Changing a minibinder against p-hydroxyphenylacetate 3-hydroxylase reductase

The target is the reductase component of p-hydroxyphenylacetate 3-hydroxylase from Pseudomonadota.

Target sequence: MTQPVTDTRALRNALGRFATGIAVVTAIDPDGKPIGLTVNSFSAVSLQPALVLWCLGSASANLEAFRKASHHAINILAAEQQDISNRFATWPTDRFAGLPWHGGYGGAPVLEGCCASFEVANESEVPGGVHSIFIGRVERYGENPELAPLLFHAGQYRRLAEL

Starting binder: RDIEDFMSQEDQFELFQFFQDLLNSNDPRDQRYLEELEALFDEFGLDVDEFYDNFIFGGFSLEDFFASLNDGQLEELFFKMLDIRDRYRRDRR

Co-folded model of the target and the binder:
């Protein structure tokens, strides 16, 4: 199949060869309510200054709330948190009901049980087609090195294996 | 609105997994189910390419994707998607 731009499925399949972790990006909306979305677009950018990036869909109902939030949290999911990944990617009645979390720096929800978390200042934003690329300055972070990460590859959740 | 009146949390997760399985299938028989799903999205005015972009990056939930539909449309759409899933699963047994 060599069709250029009209068959995004072939491009999606090729992009899916790059394995990623899974994160939930969280913030507090202008009404003080927690919001979050599942992403697999997290990347480290720089250590000095400490910068990371992630992407959010421009058509998301919560995009403007994420833009206005001074802080986000990036919650790197552990292998056992597939249900949390699904929760923030689908349509549950209440995404945060029964979910253990605490307010981080600037109030952004930090989910418990993750293999790492990054509490970031919302520093800048760059258009990326139908997504927006957020760049955040890491102000606090944590990790749980005993927890294996949840992986995403070829459109499927995966577990880390030893070589 | 309460989506669990139309589709249980378990069904929502299974439907999401079905999309993943279908989109990654190498079986030529599955192509027709993918075409049915795409035509169904078109019938309801949903952008199939937007759905695929989200599959790669996230940052856009199923709630966001279906936000333009009213409750009646959503119920009809979900019923039809589950029918496609059920036929897909029977063909692969």
């Amino acid at each position: 199949m060599t069709q250029p731009v009209t068959d995004t499925r072939a491009l999606r399949n090729a992009l899916g060869r790059f394995a990623t972790g899974i994160a939930v990006v969280t913030a507090i909306d202008p009404d003080g309510k927690p919001i979050g979305l599942t992403v697999n677009s997290f990347s480290a950018v720089s250590l000095q200054p400490a910068l990371v990036l992630w992407c959010l869909g421009s058509a998301s109902a919560n995009l403007e709330a994420f833009r206005k939030a001074s802080h986000h949290a990036i919650n790197i999911l552990a292998a056992e948190q597939q249900d949390i990944s699904n929760r923030f990617a689908t349509w549950p009645t209440d995404r945060f009901a029964g979910l253990p979390w605490h307010g981080g720096y600037g109030g952004a929800p930090v989910l418990e049980g993750c293999c790492a978390s990054f509490e970031v200042a919302n520093e800048s934003e760059v258009p990326g087609g139908v997504h927006s690329i957020f760049i955040g300055r890491v102000e606090r972070y944590g990790e749980n090195p005993e927890l294996a990460p949840l992986l995403f590859h070829a459109g499927q959740y995966r577990r880390l294996a030893e070589l | 609105r309460d989506i669990e009146d139309f589709m249980s949390q378990e069904d929502q997760f299974e439907l999401f997994q079905f999309f993943q399985d279908l989109l990654n299938s190498n079986d030529p028989r599955d192509q027709r189910y993918l075409e049915e799903l795409e035509a169904l999205f078109d019938e309801f005015g949903l952008d199939v390419d937007e759905f695929y972009d989200n599959f790669i990056f996230g940052g856009f939930s199923l709630e966001d994707f279906f936000a333009s539909l009213n409750d009646g449309q959503l119920e009809e759409l979900f019923f039809k998607m589950l029918d496609i899933r059920d036929r897909y699963r029977r063909d692969r047994r």

All structures and binding effects here are computed, not measured.

Q: In the starting design, the first parent, binder Leu23 hydrogen-bonds to target Arg12, and Asn24 to target Ala154. Binder Leu34 and Phe66 touch target Arg9 and Trp91, respectively. How does Leu23→Phe + Asn24→Asp + Leu34→Tyr + Phe66→Asn look for predicted binding?

A: Poor; it deteriorates sharply. No reliable bound arrangement emerges, and no single change can be blamed.

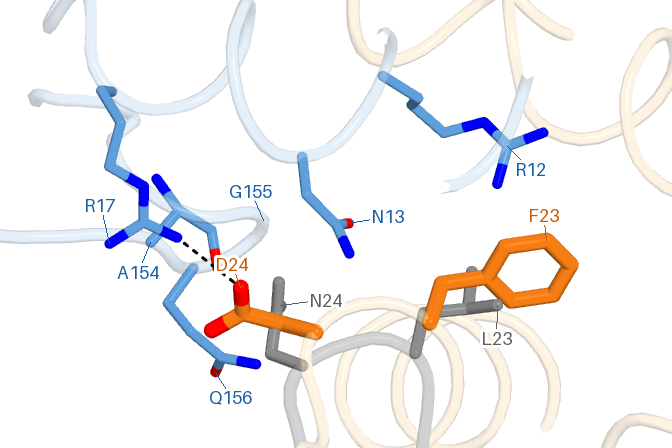
Leu23→Phe and Asn24→Asp near target Arg12 and Ala154, with old side chains gray, new ones orange and target residues blue. These views use one predicted model apiece and draw its polar contacts as dashes; only those that persist from model to model count as bonds in the text.

Q: Binder loop residue Gly59 forms backbone hydrogen bonds with target Thr38 and Gly57. Is predicted binding lost with Gly59→Tyr?

A: Yes, it declines steeply, and the binder's placement becomes uncertain. Such close backbone pairing probably leaves no room for a ring.

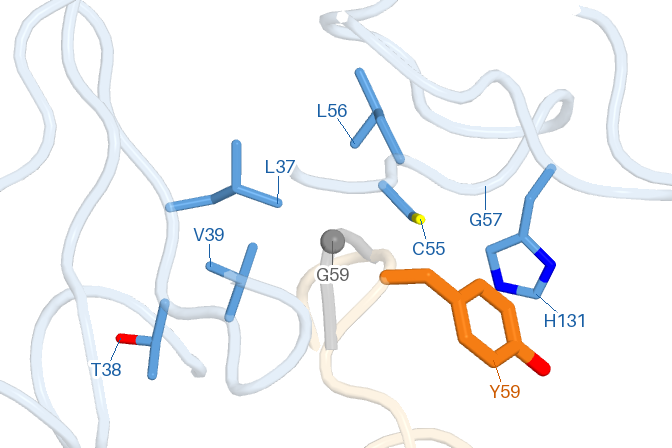
Gly59→Tyr beside target Thr38 and Gly57.

Q: In the same loop, binder Ser61 touches target Ala89 and hydrogen-bonds to target Arg95. Does Ser61→Val improve predicted binding, or is it a liability?

A: It's a liability. Valine touches target Arg95 but has no hydroxyl to bond with it. The binder shifts and loses hydrogen bonds elsewhere, suggesting that serine helps position it.

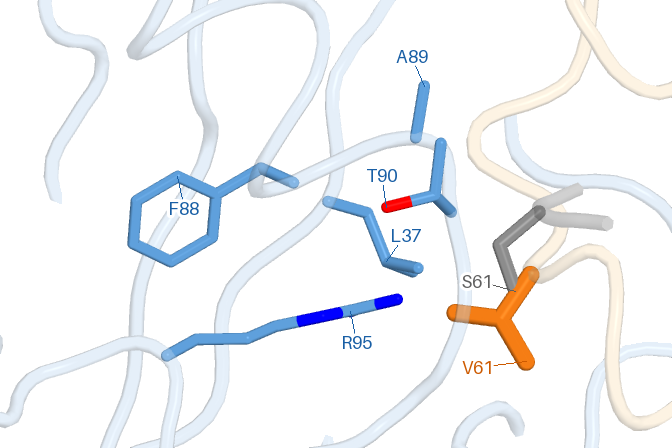
Ser61→Val near target Ala89 and Arg95.

Q: Binder Asp53, in helix 3, touches target Val130, and Phe66, in helix 4, lies against target Trp91. I need a binder at least as good as the parent. Does Asp53→Asn + Phe66→Tyr clear that bar?

A: Yes, it roughly matches the parent in prediction, though it is not carried forward. The asparagine only grazes the target, while tyrosine keeps the ring contact, which may explain the tolerance.

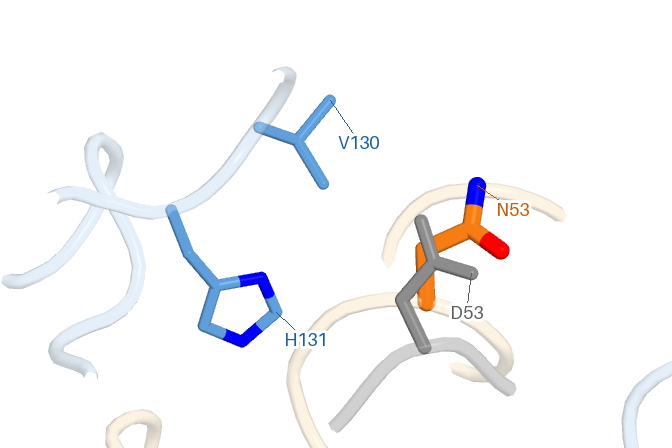
Asp53→Asn near target Val130 and His131.

Q: Binder Phe16, in helix 1, rests on target Ala89 and Thr90. Does Phe16→Leu render the binder less effective at binding in the model?

A: No, more effective, and this becomes the parent. Leucine touches target Asn86 and Thr90, and binder Met7, Gln12 and Asn24 gain contacts. A smaller hydrophobic side chain may let the helix settle better.

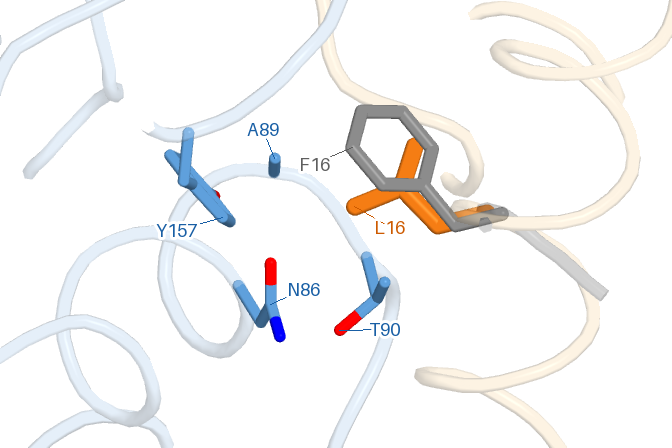
Phe16→Leu near target Asn86, Ala89 and Thr90.

Q: Binder Asn54, in helix 3, brushes target Gly57, Val130 and His131. How does Asn54→Ala look for predicted binding?

A: Poor; it deteriorates. Alanine makes no lasting target contact, so even the amide's light touch may be useful.

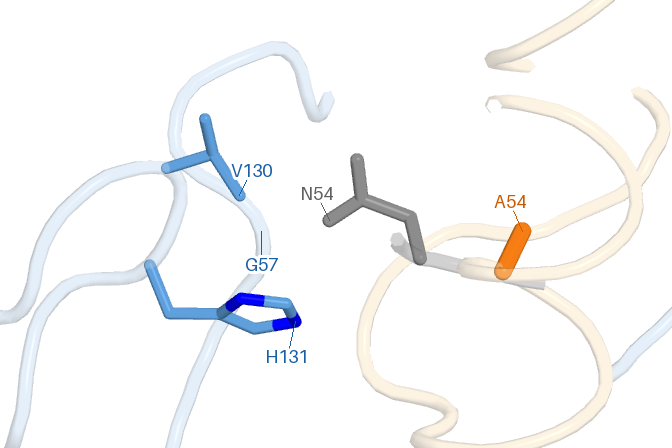
Asn54→Ala near target Gly57, Val130 and His131.

Q: Binder Ile3, in the N-terminal loop, touches target Trp91, while Ile84, in helix 5, has no consistent target contact. Is predicted binding lost with Ile3→Val + Ile84→Leu?

A: No, it's gained, and both changes enter the parent. Valine keeps the contact, the new leucine stays off the target, and binder Leu74 now reaches target Trp91. Packing around that ring may improve, but neither change can be credited alone.

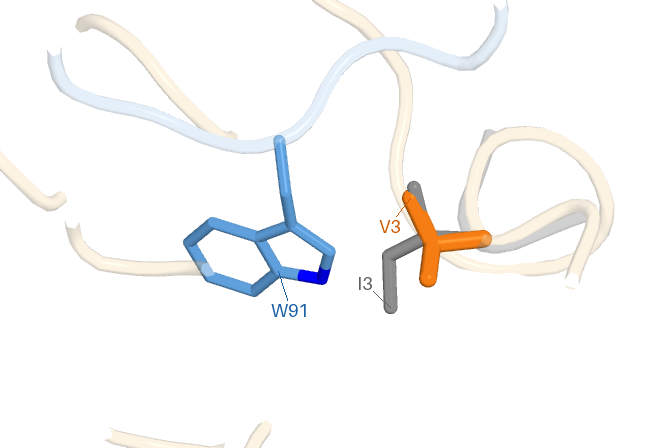
Ile3→Val beside target Trp91.

Q: Binder Gln12, in helix 1, hydrogen-bonds to target Thr90 and Trp91. Binder Glu63, in helix 4, touches that tryptophan and forms a salt bridge with target Arg95. Does Gln12→Asn + Glu63→Arg improve predicted binding, or is it a liability?

A: It's a serious liability. The shorter asparagine loses the hydrogen bonds, and arginine keeps the tryptophan contact but cannot form the salt bridge. Either loss could be responsible.

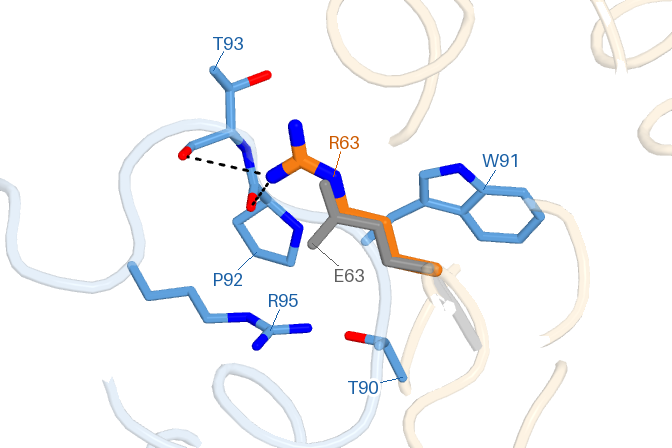
Glu63→Arg near target Trp91 and Arg95.

Q: In helix 1, binder Phe13 touches target Asp83, Asn86 and Arg87, and Asp21 grazes target Gln156. Binder loop residue Asn26 has no stable target contact, and Asp53 touches target Val130. Does Phe13→Asp + Asp21→Tyr + Asn26→Gly + Asp53→Glu at least match the parent?

A: Yes, it surpasses it in predicted binding, and all four changes are kept. The aspartate touches only target Asn86, tyrosine and glycine skim target Gly155 and Asn13, and glutamate still meets target Val130. Binder Gln9 gains a hydrogen bond to target Thr90. This trial cannot apportion the credit.

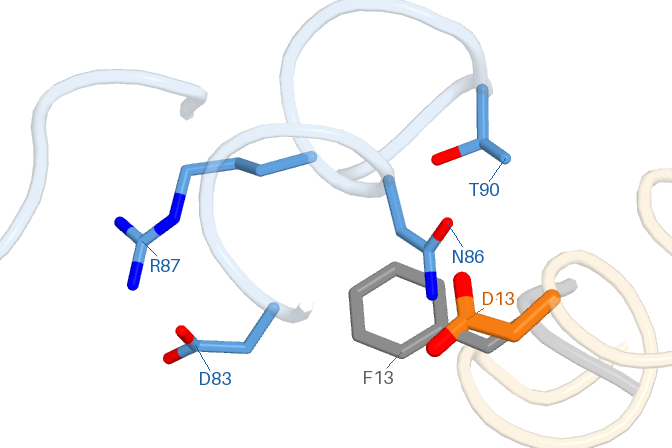
Phe13→Asp near target Asp83, Asn86 and Arg87.

Q: Binder Gln9 hydrogen-bonds to target Thr90, and Glu53 touches target Val130. Binder Leu62, in helix 4, pairs backbones with target Ala89, and Leu74, in helix 5, touches target Trp91. Does Gln9→Arg + Glu53→Leu + Leu62→Met + Leu74→Val render predicted binding less effective?

A: Yes, much less. Methionine and valine preserve their contacts, but the new leucine leaves target Val130. The arginine loses the hydrogen bond and sits near target Arg87, so charge repulsion is one plausible cause.

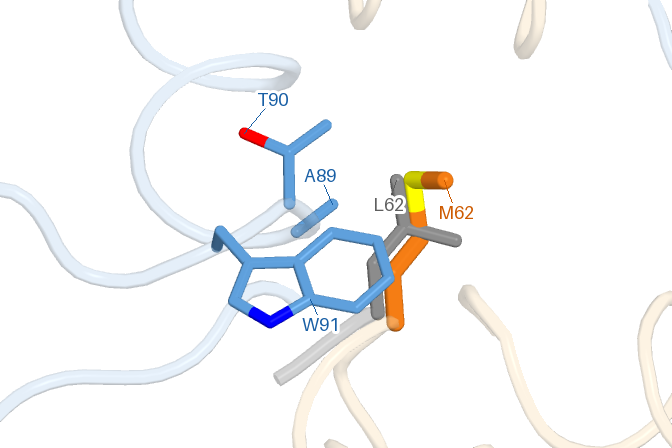
Leu62→Met near target Ala89 and Thr90.

Q: Binder loop residue Phe60 lies against target Ala59 and Ser60. Binder Asp64, in helix 4, hydrogen-bonds to target Ser60 and the Ala61 backbone. How does Phe60→Asp + Asp64→Glu look for predicted binding?

A: Poor; it deteriorates. The new aspartate only grazes target Ala89, and glutamate touches target Ala61 without the hydrogen bonds. Both changes appear to loosen the hold on this target loop.

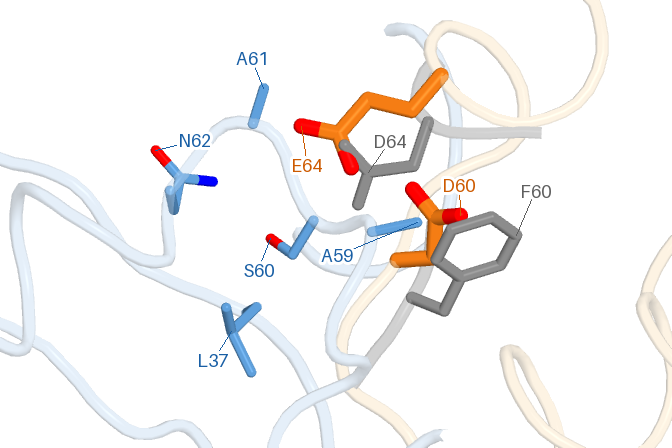
Phe60→Asp and Asp64→Glu near target Ala59, Ser60 and Ala61.

Q: The parent retains Asp64 and its bonds to target Ser60 and Ala61. Is predicted binding lost with Asp64→Glu alone?

A: Yes, it declines sharply. Glutamate hydrogen-bonds to target Ser60 and Asn62 but again misses the Ala61 backbone, so aspartate's shorter reach probably matters. The contacts don't explain why this fares worse than the double change.

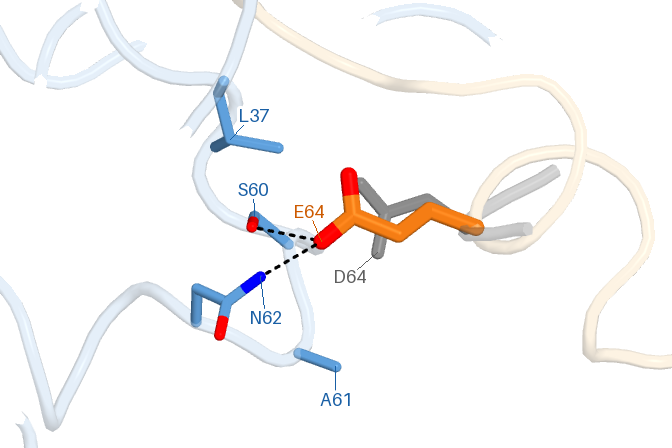
Asp64→Glu near target Ser60, Ala61 and Asn62.

Q: Binder Arg1, at the N-terminus, lies against target Trp91, and loop residue Ser25 brushes target Asn13. Does Arg1→Lys + Ser25→Arg improve predicted binding, or is it a liability?

A: It's a liability. Neither replacement holds a target contact. Arginine's flat end may suit the tryptophan better than lysine does, though the other change could also contribute.

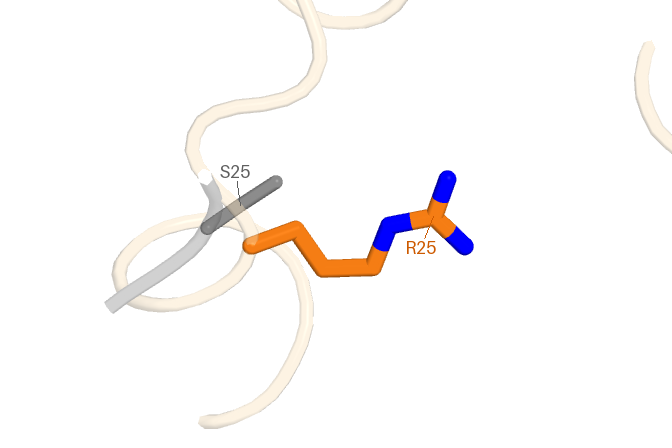
Ser25→Arg, with no target residue close enough to be drawn.

Q: Binder Leu62 bonds through its backbone to target Ala89 and touches target Thr90. Does Leu62→Met alone at least match the parent?

A: Yes, it surpasses it in predicted binding and becomes the parent. Methionine keeps both interactions, while binder Asn24 gains a hydrogen bond to the backbone of target Arg12, and Phe66 meets target Trp91. The flexible side chain may fit more easily. The earlier setback involving it probably came from the accompanying changes.

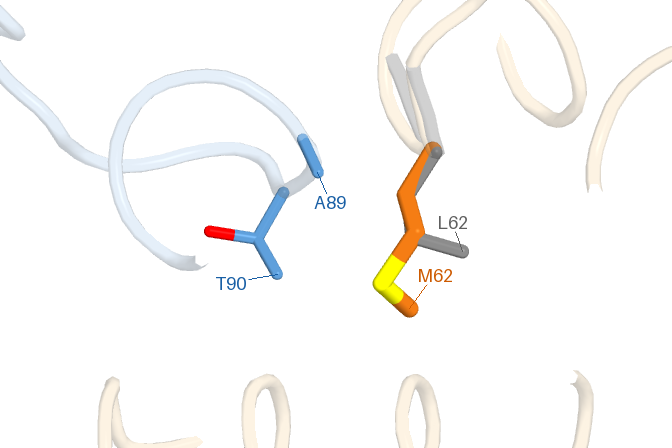
Leu62→Met beside target Ala89 and Thr90.

Q: Binder Asp13 touches target Asn86. Does Asp13→Phe, restoring the starting residue, render predicted binding less effective?

A: Yes, far less. The ring touches target Asp83, Asn86, Arg87 and Thr90, but binder Glu4 and Gln9 lose hydrogen bonds and Leu16 leaves target Ala89. Its bulk may disturb the seating of helix 1, outweighing the added contact.

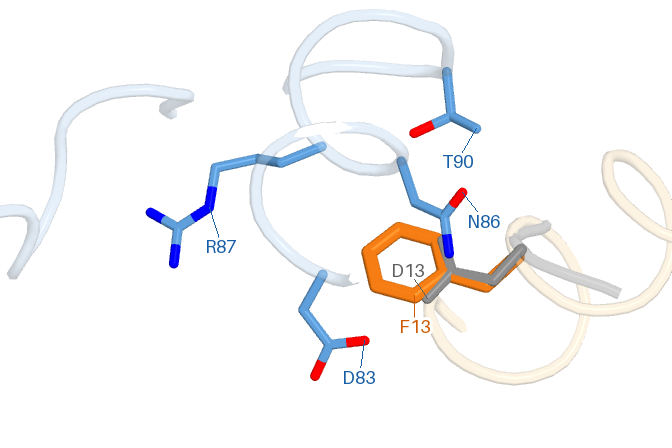
Asp13→Phe near target Asp83, Asn86, Arg87 and Thr90.

Q: Binder Gln31, in helix 2, lies against target Arg9 and hydrogen-bonds to it. How does Gln31→Asp look for predicted binding?

A: Poor; it deteriorates, despite a new salt bridge to that arginine. The packing there is lost, as is binder Phe66's contact with target Trp91. Glutamine's longer reach may be worth more than the charge.

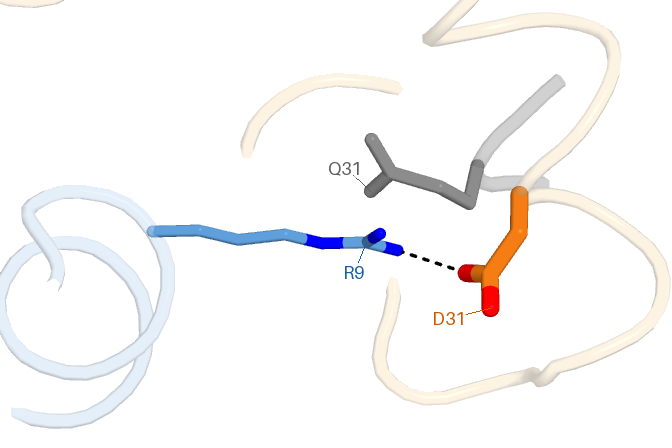
Gln31→Asp beside target Arg9.

Q: Binder Asn24, in helix 1, hydrogen-bonds to the backbone of target Arg12 and touches target Ala154 and Gly155. Is predicted binding lost with Asn24→Ser?

A: Yes, it declines. Serine keeps only the alanine contact, and binder Leu23 and Ile56 stop packing against target Arg12. Serine is probably too short to span the site.

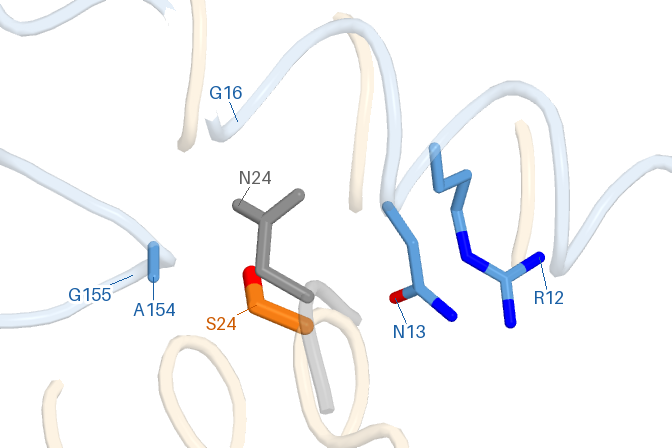
Asn24→Ser near target Arg12, Ala154 and Gly155.

Q: Binder Glu63 forms a salt bridge with target Arg95, and Asp64 hydrogen-bonds to target Ser60 and Ala61. Does Glu63→Gln + Asp64→Ser improve predicted binding, or is it a liability?

A: It's a major liability. Glutamine still touches target Trp91 but loses the salt bridge, and serine merely grazes target Ala61. The acids probably anchor helix 4, though their shares cannot be separated here.

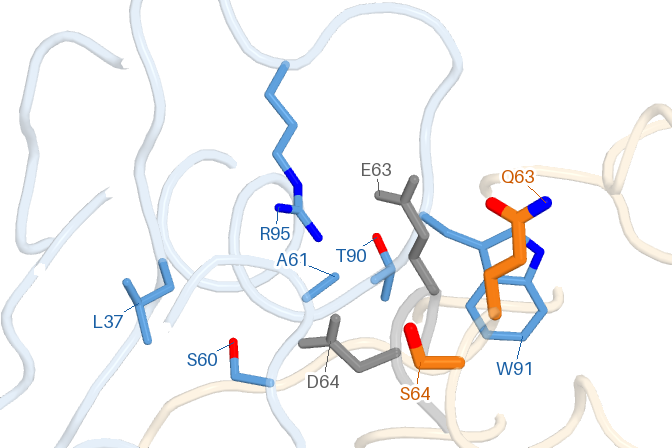
Glu63→Gln and Asp64→Ser near target Ser60, Ala61 and Arg95.

The best design carries Ile3→Val + Phe13→Asp + Phe16→Leu + Asp21→Tyr + Asn26→Gly + Asp53→Glu + Leu62→Met + Ile84→Leu. It is predicted to bind far better than the start, with a confidently modelled interface.

Its sequence: RDVEDFMSQEDQDELLQFFQYLLNSGDPRDQRYLEELEALFDEFGLDVDEFYENFIFGGFSMEDFFASLNDGQLEELFFKMLDLRDRYRRDRR

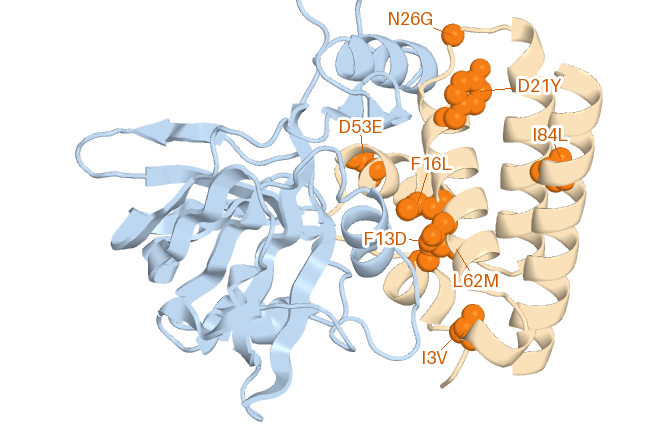
The whole final complex, with the target pale blue, the binder pale orange and side chains that differ from the start as orange spheres.

The predictions favor a binder whose backbone pairs with target Asn40, Thr38, Gly57 and Ala89, through binder Phe57, Gly59 and Met62. Around these, they favor glycine at binder position 59, serine's hydroxyl at 61, flexible methionine at 62 and short, acidic aspartate at 64. Binder Phe60 and the Glu63 salt bridge to target Arg95 also look worth keeping, although neither was changed alone.

Target Trp91 is surrounded by binder Arg1, Val3, Gln12, Phe66 and Leu74, which offer it flat or nonpolar surfaces. Near target Asn86, the predictions favor aspartate at binder position 13 and leucine at 16 over phenylalanine. They also favor amides at binder positions 24, 31 and 54, facing target Arg12, Arg9 and His131, respectively.

They argue against bulk at binder position 59, lengthening Asp64, shortening those amides and, less certainly, placing positive charge near target Arg87 or Arg95. An added contact or salt bridge is no guarantee of better predicted binding when interactions elsewhere are lost.